The surface this binder covers on its target, a YlxR domain-containing protein, is a patchwork of helix, strand and loop that reaches out to the C-terminal tail. The binder is a 115-residue nanobody with three binding loops, CDR1, CDR2 and CDR3. All structures here are computed, so every effect on binding is a prediction rather than a measurement.

Target sequence: MAKKTRKVPLRKCIITNEMKPKQSLIRIVKTKEGDVFVDPTGKKNGRGAYVSVDHTIVEKAEKSRAIERHFQVDDIQQVYQDLLKVVKGESIE

Starting nanobody: QLQLVESGGGLVQAGGSMRLSCAASRNTFGLDIGWHRQAPGKQRELVAKILLRLPDYADSVKGRFTISRDNTKNTVYLQMNSLKVEDTAVYYCAAYISYLEETYWGQGTQVTVSS

Predicted starting complex, target first:
Amino acid sequence: MAKKTRKVPLRKCIITNEMKPKQSLIRIVKTKEGDVFVDPTGKKNGRGAYVSVDHTIVEKAEKSRAIERHFQVDDIQQVYQDLLKVVKGESIE
Amino acid sequence: QLQLVESGGGLVQAGGSMRLSCAASRNTFGLDIGWHRQAPGKQRELVAKILLRLPDYADSVKGRFTISRDNTKNTVYLQMNSLKVEDTAVYYCAAYISYLEETYWGQGTQVTVSS
């Protein structure tokens, strides 16, 4: 029996534009009320976007305000702080 | 400093099941964390790992072992089914923190599968 690789759903990292398995990416969600937050389970209701688990990519996103542009929102510094905590292995509060 | 403590090892008959636990001293969700094993006289080998929600398995255990996590308990589990004598080893929990480029290891738990 030859090796058979099962494909997983791919999603684009909004920072790098690379396609990666969805389960290896951090989901950020914008609710219909306009709130934006990190969604560790991937199951929260709203429009999702995905970011690589990579400290440098998250810092680049923060400096360039990439998530604000993607969701057309302001004042989301807590989202960047939460992303940095995830990639460092710290708890989100 | 990340501390990892394994538990759940012991003696089990071939064909049986066992669940290992790895309790971490803090959240591991964004870390690459999993299980390695070392049988006597052999090199340590990857068994299973998980990053966020994406598991990855060695071919020798695929379909028999399942890695999972409970982030509220900072704990990663290895469910081992259909155990074989060849699965006998010390099982180590290990986590890789990418921005530090460091791997942290637990002290290991013995799993012995008797025929």

Numbering runs sequentially along each chain, not by an antibody scheme. Each variant makes one replacement in the baseline, meaning the best nanobody so far.

## R53→V

In CDR2, R53 hydrogen-bonds to the target backbone at K22, L25 and P40. It also rests against target Q23, and their backbones share a hydrogen bond. Does predicted binding get worse or better with R53→V?

Worse, most likely. The variant finds no reliable pose. A short valine side chain cannot donate hydrogen bonds, which probably costs the loop an anchor.

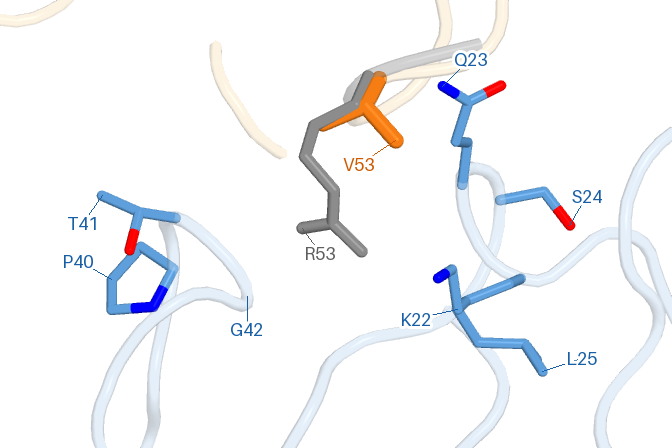
R53→V overlaid on the baseline pose, with the old side chain gray, the new one orange and target residues, including K22, Q23, L25 and P40, blue. These views use one predicted model apiece and draw its polar contacts as dashes; the description keeps to bonds found in a majority of the models.

## L52→N

Next door, L52 nestles against target S24, L25, I26 and V53. Up, down or flat: where does L52→N send modelled binding?

Down, and the nanobody's placement becomes uncertain. Asparagine is close to leucine in size, but its polar amide probably suits this largely hydrophobic patch poorly.

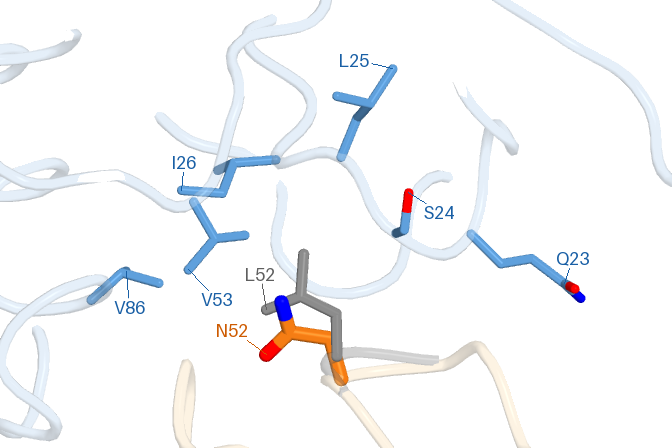
L52→N laid onto the baseline pose beside target S24, L25, I26 and V53.

## Y99→D

Over in CDR3, Y99 lies against target H55 and K88. What is your call on Y99→D: keep, cut or indifferent?

Cut; predicted binding worsens. No dependable arrangement emerges. A negative charge might seem welcome near a lysine, but it apparently cannot make up for the ring's broad contact surface.

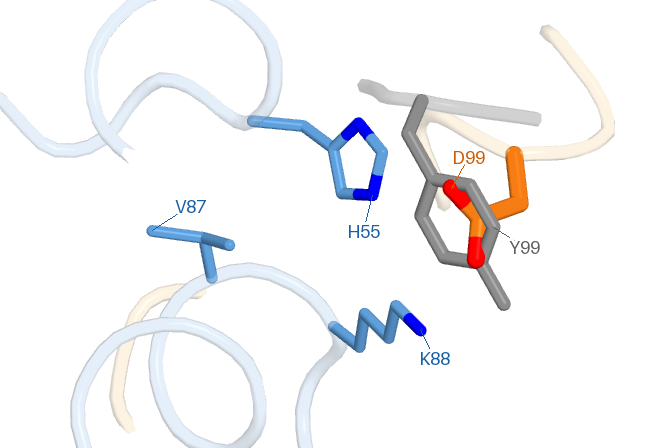
Y99→D superimposed on the baseline pose near target H55, V87 and K88.

## L54→F

The CDR2 residue L54 touches target P21, Q23 and S24. Is the L54→F variant expected to bind more strongly than the baseline?

No, more weakly, and its position on the target is unresolved. Both side chains are hydrophobic, so the trouble may be shape: phenylalanine brings a larger, rigid ring.

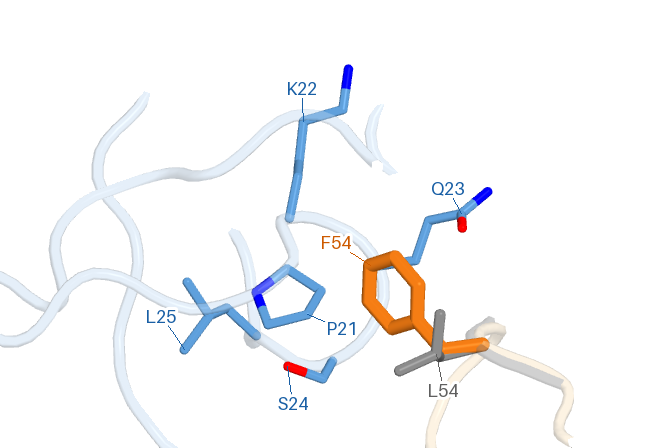
L54→F overlaid on the baseline pose alongside target P21, Q23 and S24.

## G30→A

In CDR1, G30 only grazes target V53, V86 and V87. Can you tell me whether computed binding gets worse or better with G30→A?

Worse, most likely. There is no trustworthy pose to inspect. Even a methyl group may crowd this spot, or the loop may need a backbone shape that glycine adopts most easily.

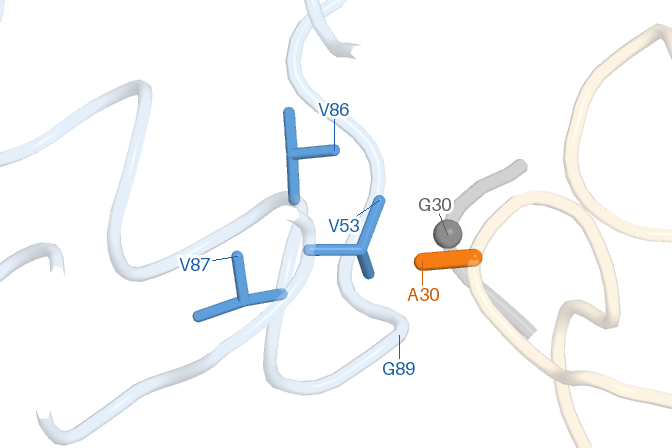
G30→A with target V53, V86, V87 and G89.

## L52→A

The baseline is still the starting design, with L52 seated on target S24, L25, I26 and V53. Does L52→A leave predicted binding up, down or flat?

Down, with no settled binding geometry. Alanine is nonpolar but short. Taken with the asparagine result, this suggests that the patch needs both bulk and hydrophobic character.

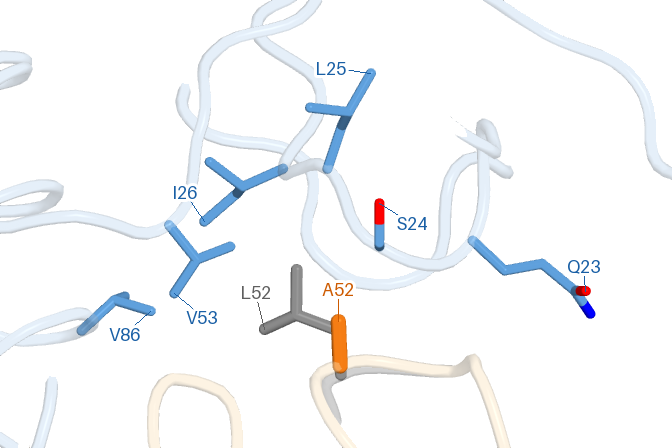
L52→A among target S24, L25, I26 and V53.

## G30→Q

Glutamine puts a long polar side chain where G30 skims target V53, V86 and V87. Keep, cut or indifferent on G30→Q?

Cut; binding is expected to worsen. The variant cannot be placed with confidence. As with alanine, a lack of room or a strained loop could be responsible.

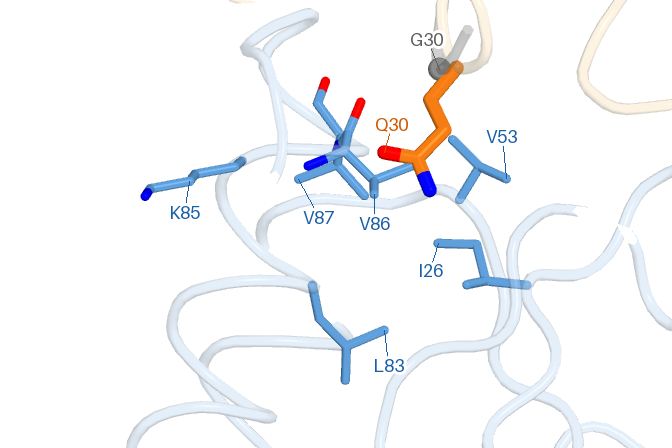
G30→Q laid onto the baseline pose near target I26, V53, V86 and V87.

## Y99→R

Arginine offers a long, positive side chain where Y99 leans on target H55 and K88. Is Y99→R modelled as a stronger binder than the baseline?

No, a weaker one, without a clear pose. Since both charges fare worse here, losing the ring is a plausible common cause, and repulsion from target K88 may add to it.

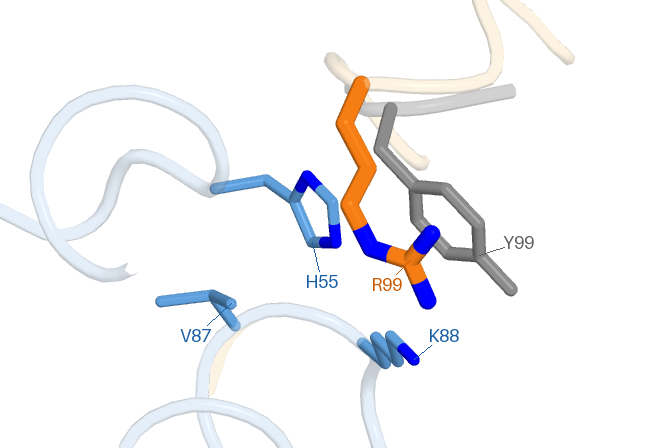
Y99→R superimposed on the baseline pose beside target H55, V87 and K88.

## F29→R

The ring of F29, in CDR1, sits against target P40. Would you expect binding to get worse or better with F29→R?

Worse, the prediction says, and it leaves the new contacts undetermined. Aromatic rings stack well on proline, and a flexible, charged arginine is probably a poor substitute.

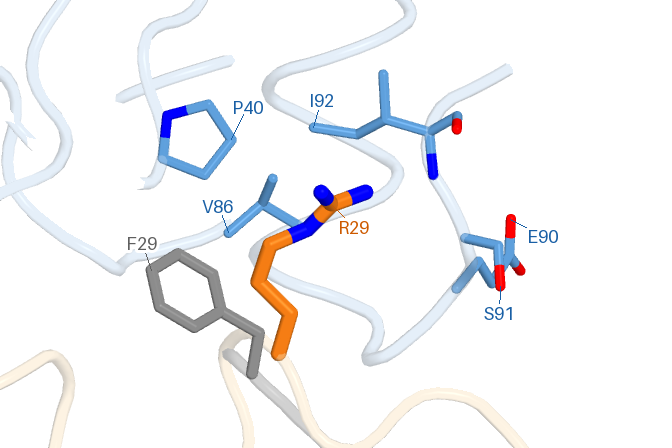
F29→R overlaid on the baseline pose with target P40, V86, E90 and I92.

## F29→Y

Tyrosine adds a hydroxyl to the same ring that F29 presents to target P40. Up, down or flat: how does F29→Y affect computed binding?

Up, and this variant becomes the baseline. Y29 stays against target P40, hydrogen-bonds to its backbone and also touches target V86. Two hydrogen bonds to the target backbone disappear elsewhere, from binder R26 to G89 and from binder R53 to P40. Keeping the ring while adding a donor seems to outweigh those losses.

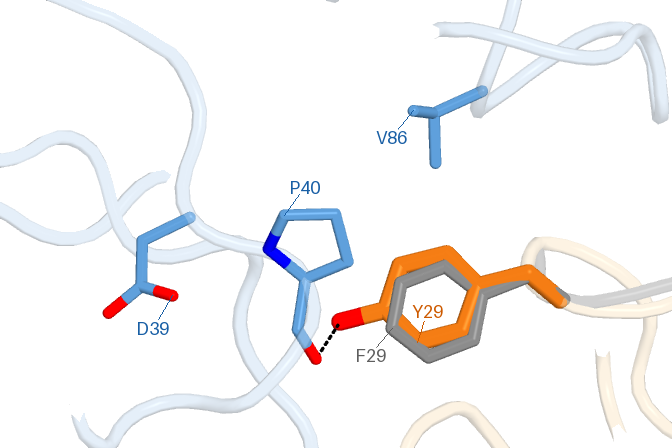
F29→Y beside target D39, P40 and V86.

## G30→E

With Y29 carried forward, the binder's G30 lightly brushes target V53 and V86. Give me a call on G30→E: keep, cut or indifferent?

Cut; predicted binding is far worse, and no convincing pose remains. A charge beside two valines is probably costly, but alanine and glutamine also lose ground, so the underlying problem may be giving up glycine at all.

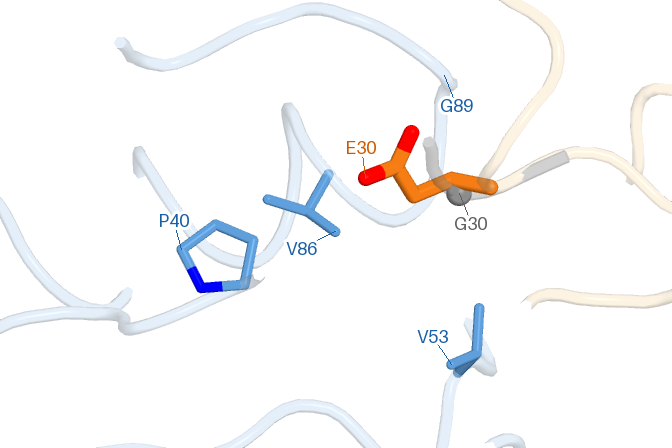
G30→E near target P40, V53, V86 and G89.

## Y99→S

Y99 still rests on target H55 and K88, and serine offers a hydroxyl without the ring. Is the Y99→S variant predicted to bind more strongly than the baseline?

No, far more weakly, and its contacts cannot be assigned. Negative, positive and small polar replacements all fall short, which points to the aromatic ring as the useful feature.

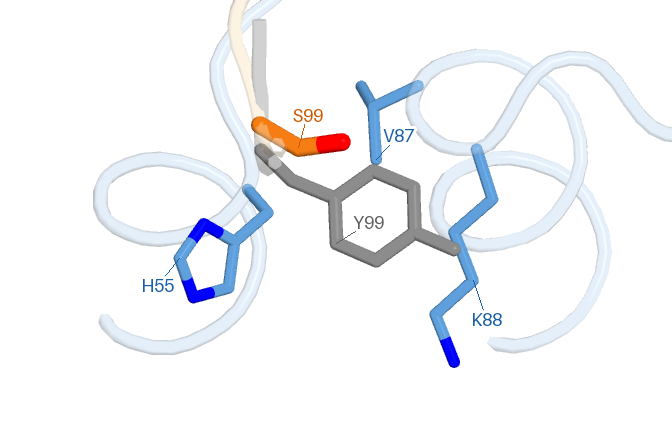
Y99→S laid onto the baseline pose next to target H55, V87 and K88.

## N27→W

In the starting design, N27 of CDR1 touches target E90 and hydrogen-bonds to its backbone, but in the current baseline it lies against target S91. Does modelled binding get worse or better with N27→W?

Better, most likely, so W27 joins Y29 in the baseline. The tryptophan spreads across target P40, V86, E90, S91 and I92. Its broad rings probably help by covering nonpolar surface that asparagine cannot span.

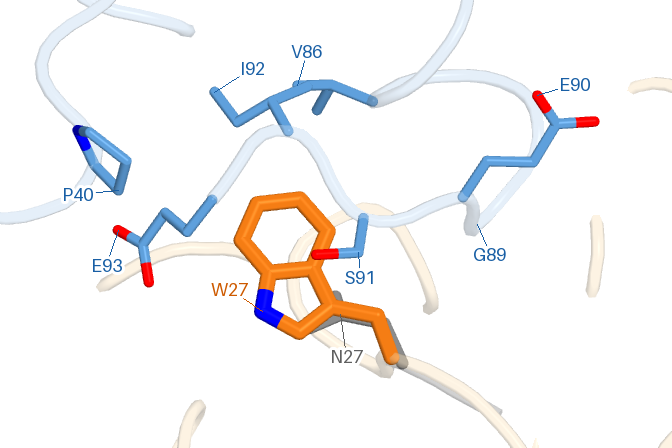
N27→W with target P40, V86, E90, S91 and I92.

## R26→Y

The neighbouring CDR1 residue, R26, now makes only glancing contact with target K88 and G89. Is predicted binding up, down or flat after R26→Y?

Down, by a large margin, with no reliable placement. The loss of such slight contacts does not explain the drop, though a bulky ring may be hard to accommodate here.

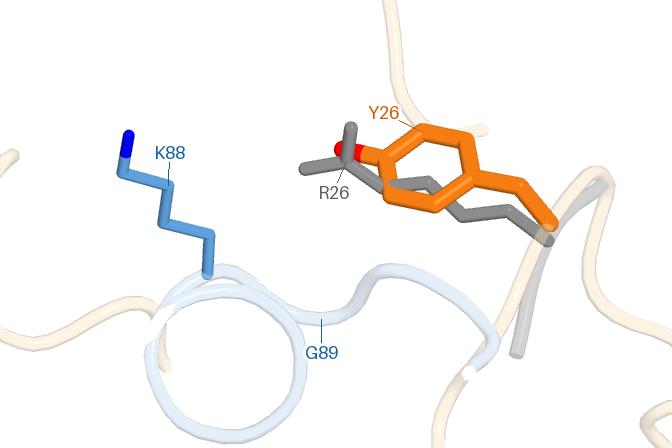
R26→Y superimposed on the baseline pose near target K88 and G89.

## R26→Q

Glutamine brings a shorter, neutral side chain to where R26 just reaches target K88 and G89. Your call on R26→Q: keep, cut or indifferent?

Keep; computed binding improves, and Q26 enters the baseline. It hydrogen-bonds to the backbone of both target residues, as arginine does in the starting design. The amide may fit the altered loop better, and it avoids a positive charge near target K88. Losing the charge cannot be enough, however, since tyrosine is neutral too.

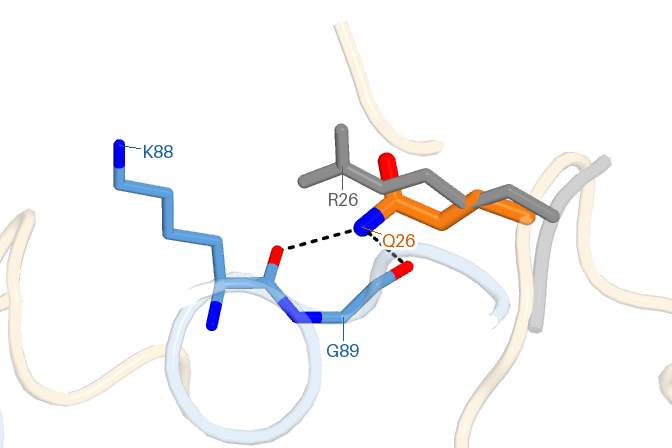
R26→Q beside target K88 and G89.

## W27→S

In this baseline, W27 covers target V86, E90, S91 and I92. Should we expect W27→S to make a stronger binder?

No, the prediction is for a far weaker one, so tryptophan stays. S27 retains only the contact with target E90, and binder Q26 loses its hydrogen bond to the backbone of target K88. The large side chain seems both to supply contact surface and to help position its neighbour.

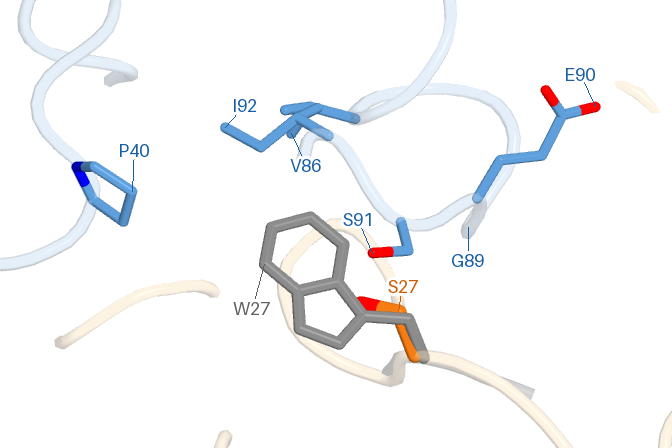
W27→S among target V86, E90, S91 and I92.

## What this target wants from a binder

The best design overall carries R26→Q, N27→W and F29→Y, all in CDR1. Its interface is modelled with confidence, and its predicted binding is far better than that of the starting nanobody.

Final sequence: QLQLVESGGGLVQAGGSMRLSCAASQWTYGLDIGWHRQAPGKQRELVAKILLRLPDYADSVKGRFTISRDNTKNTVYLQMNSLKVEDTAVYYCAAYISYLEETYWGQGTQVTVSS

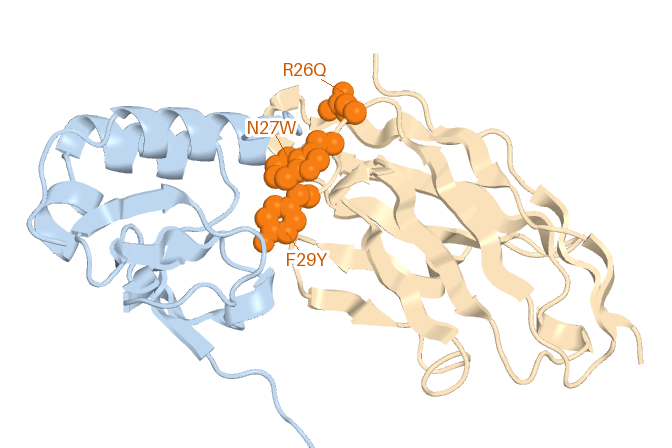
The whole final complex, with the target pale blue, the binder pale orange and the side chains from R26→Q, N27→W and F29→Y as orange spheres.

In CDR1, the predictions favor aromatic surface combined with hydrogen bonds to the target backbone. That means glutamine at binder position 26 to reach target K88 and G89, tryptophan at 27 to cover target V86 and the tail, and tyrosine at 29 to both stack on and hydrogen-bond to target P40. At binder position 30, glycine fares better than every alternative tried.

In the other loops, they favor the starting residues. Binder L52 supplies hydrophobic bulk against target L25, I26 and V53, while R53 donates hydrogen bonds to the target backbone at K22 and L25. Binder L54 fits against target P21, Q23 and S24, and the binder's Y99 lays its ring on target H55 and K88. Binder L31 and L51 also touch the target, at G89 and V53 respectively, but no variant tests them.

On the binder, the predictions argue against shrinking positions 27, 52 or 53, making 52 polar, trading the ring at 29 or 99 for a charge or the one at 99 for serine, adding a side chain at 30, and introducing a ring at 26 or 54. Extra bulk appears to help only where the target offers a surface to receive it.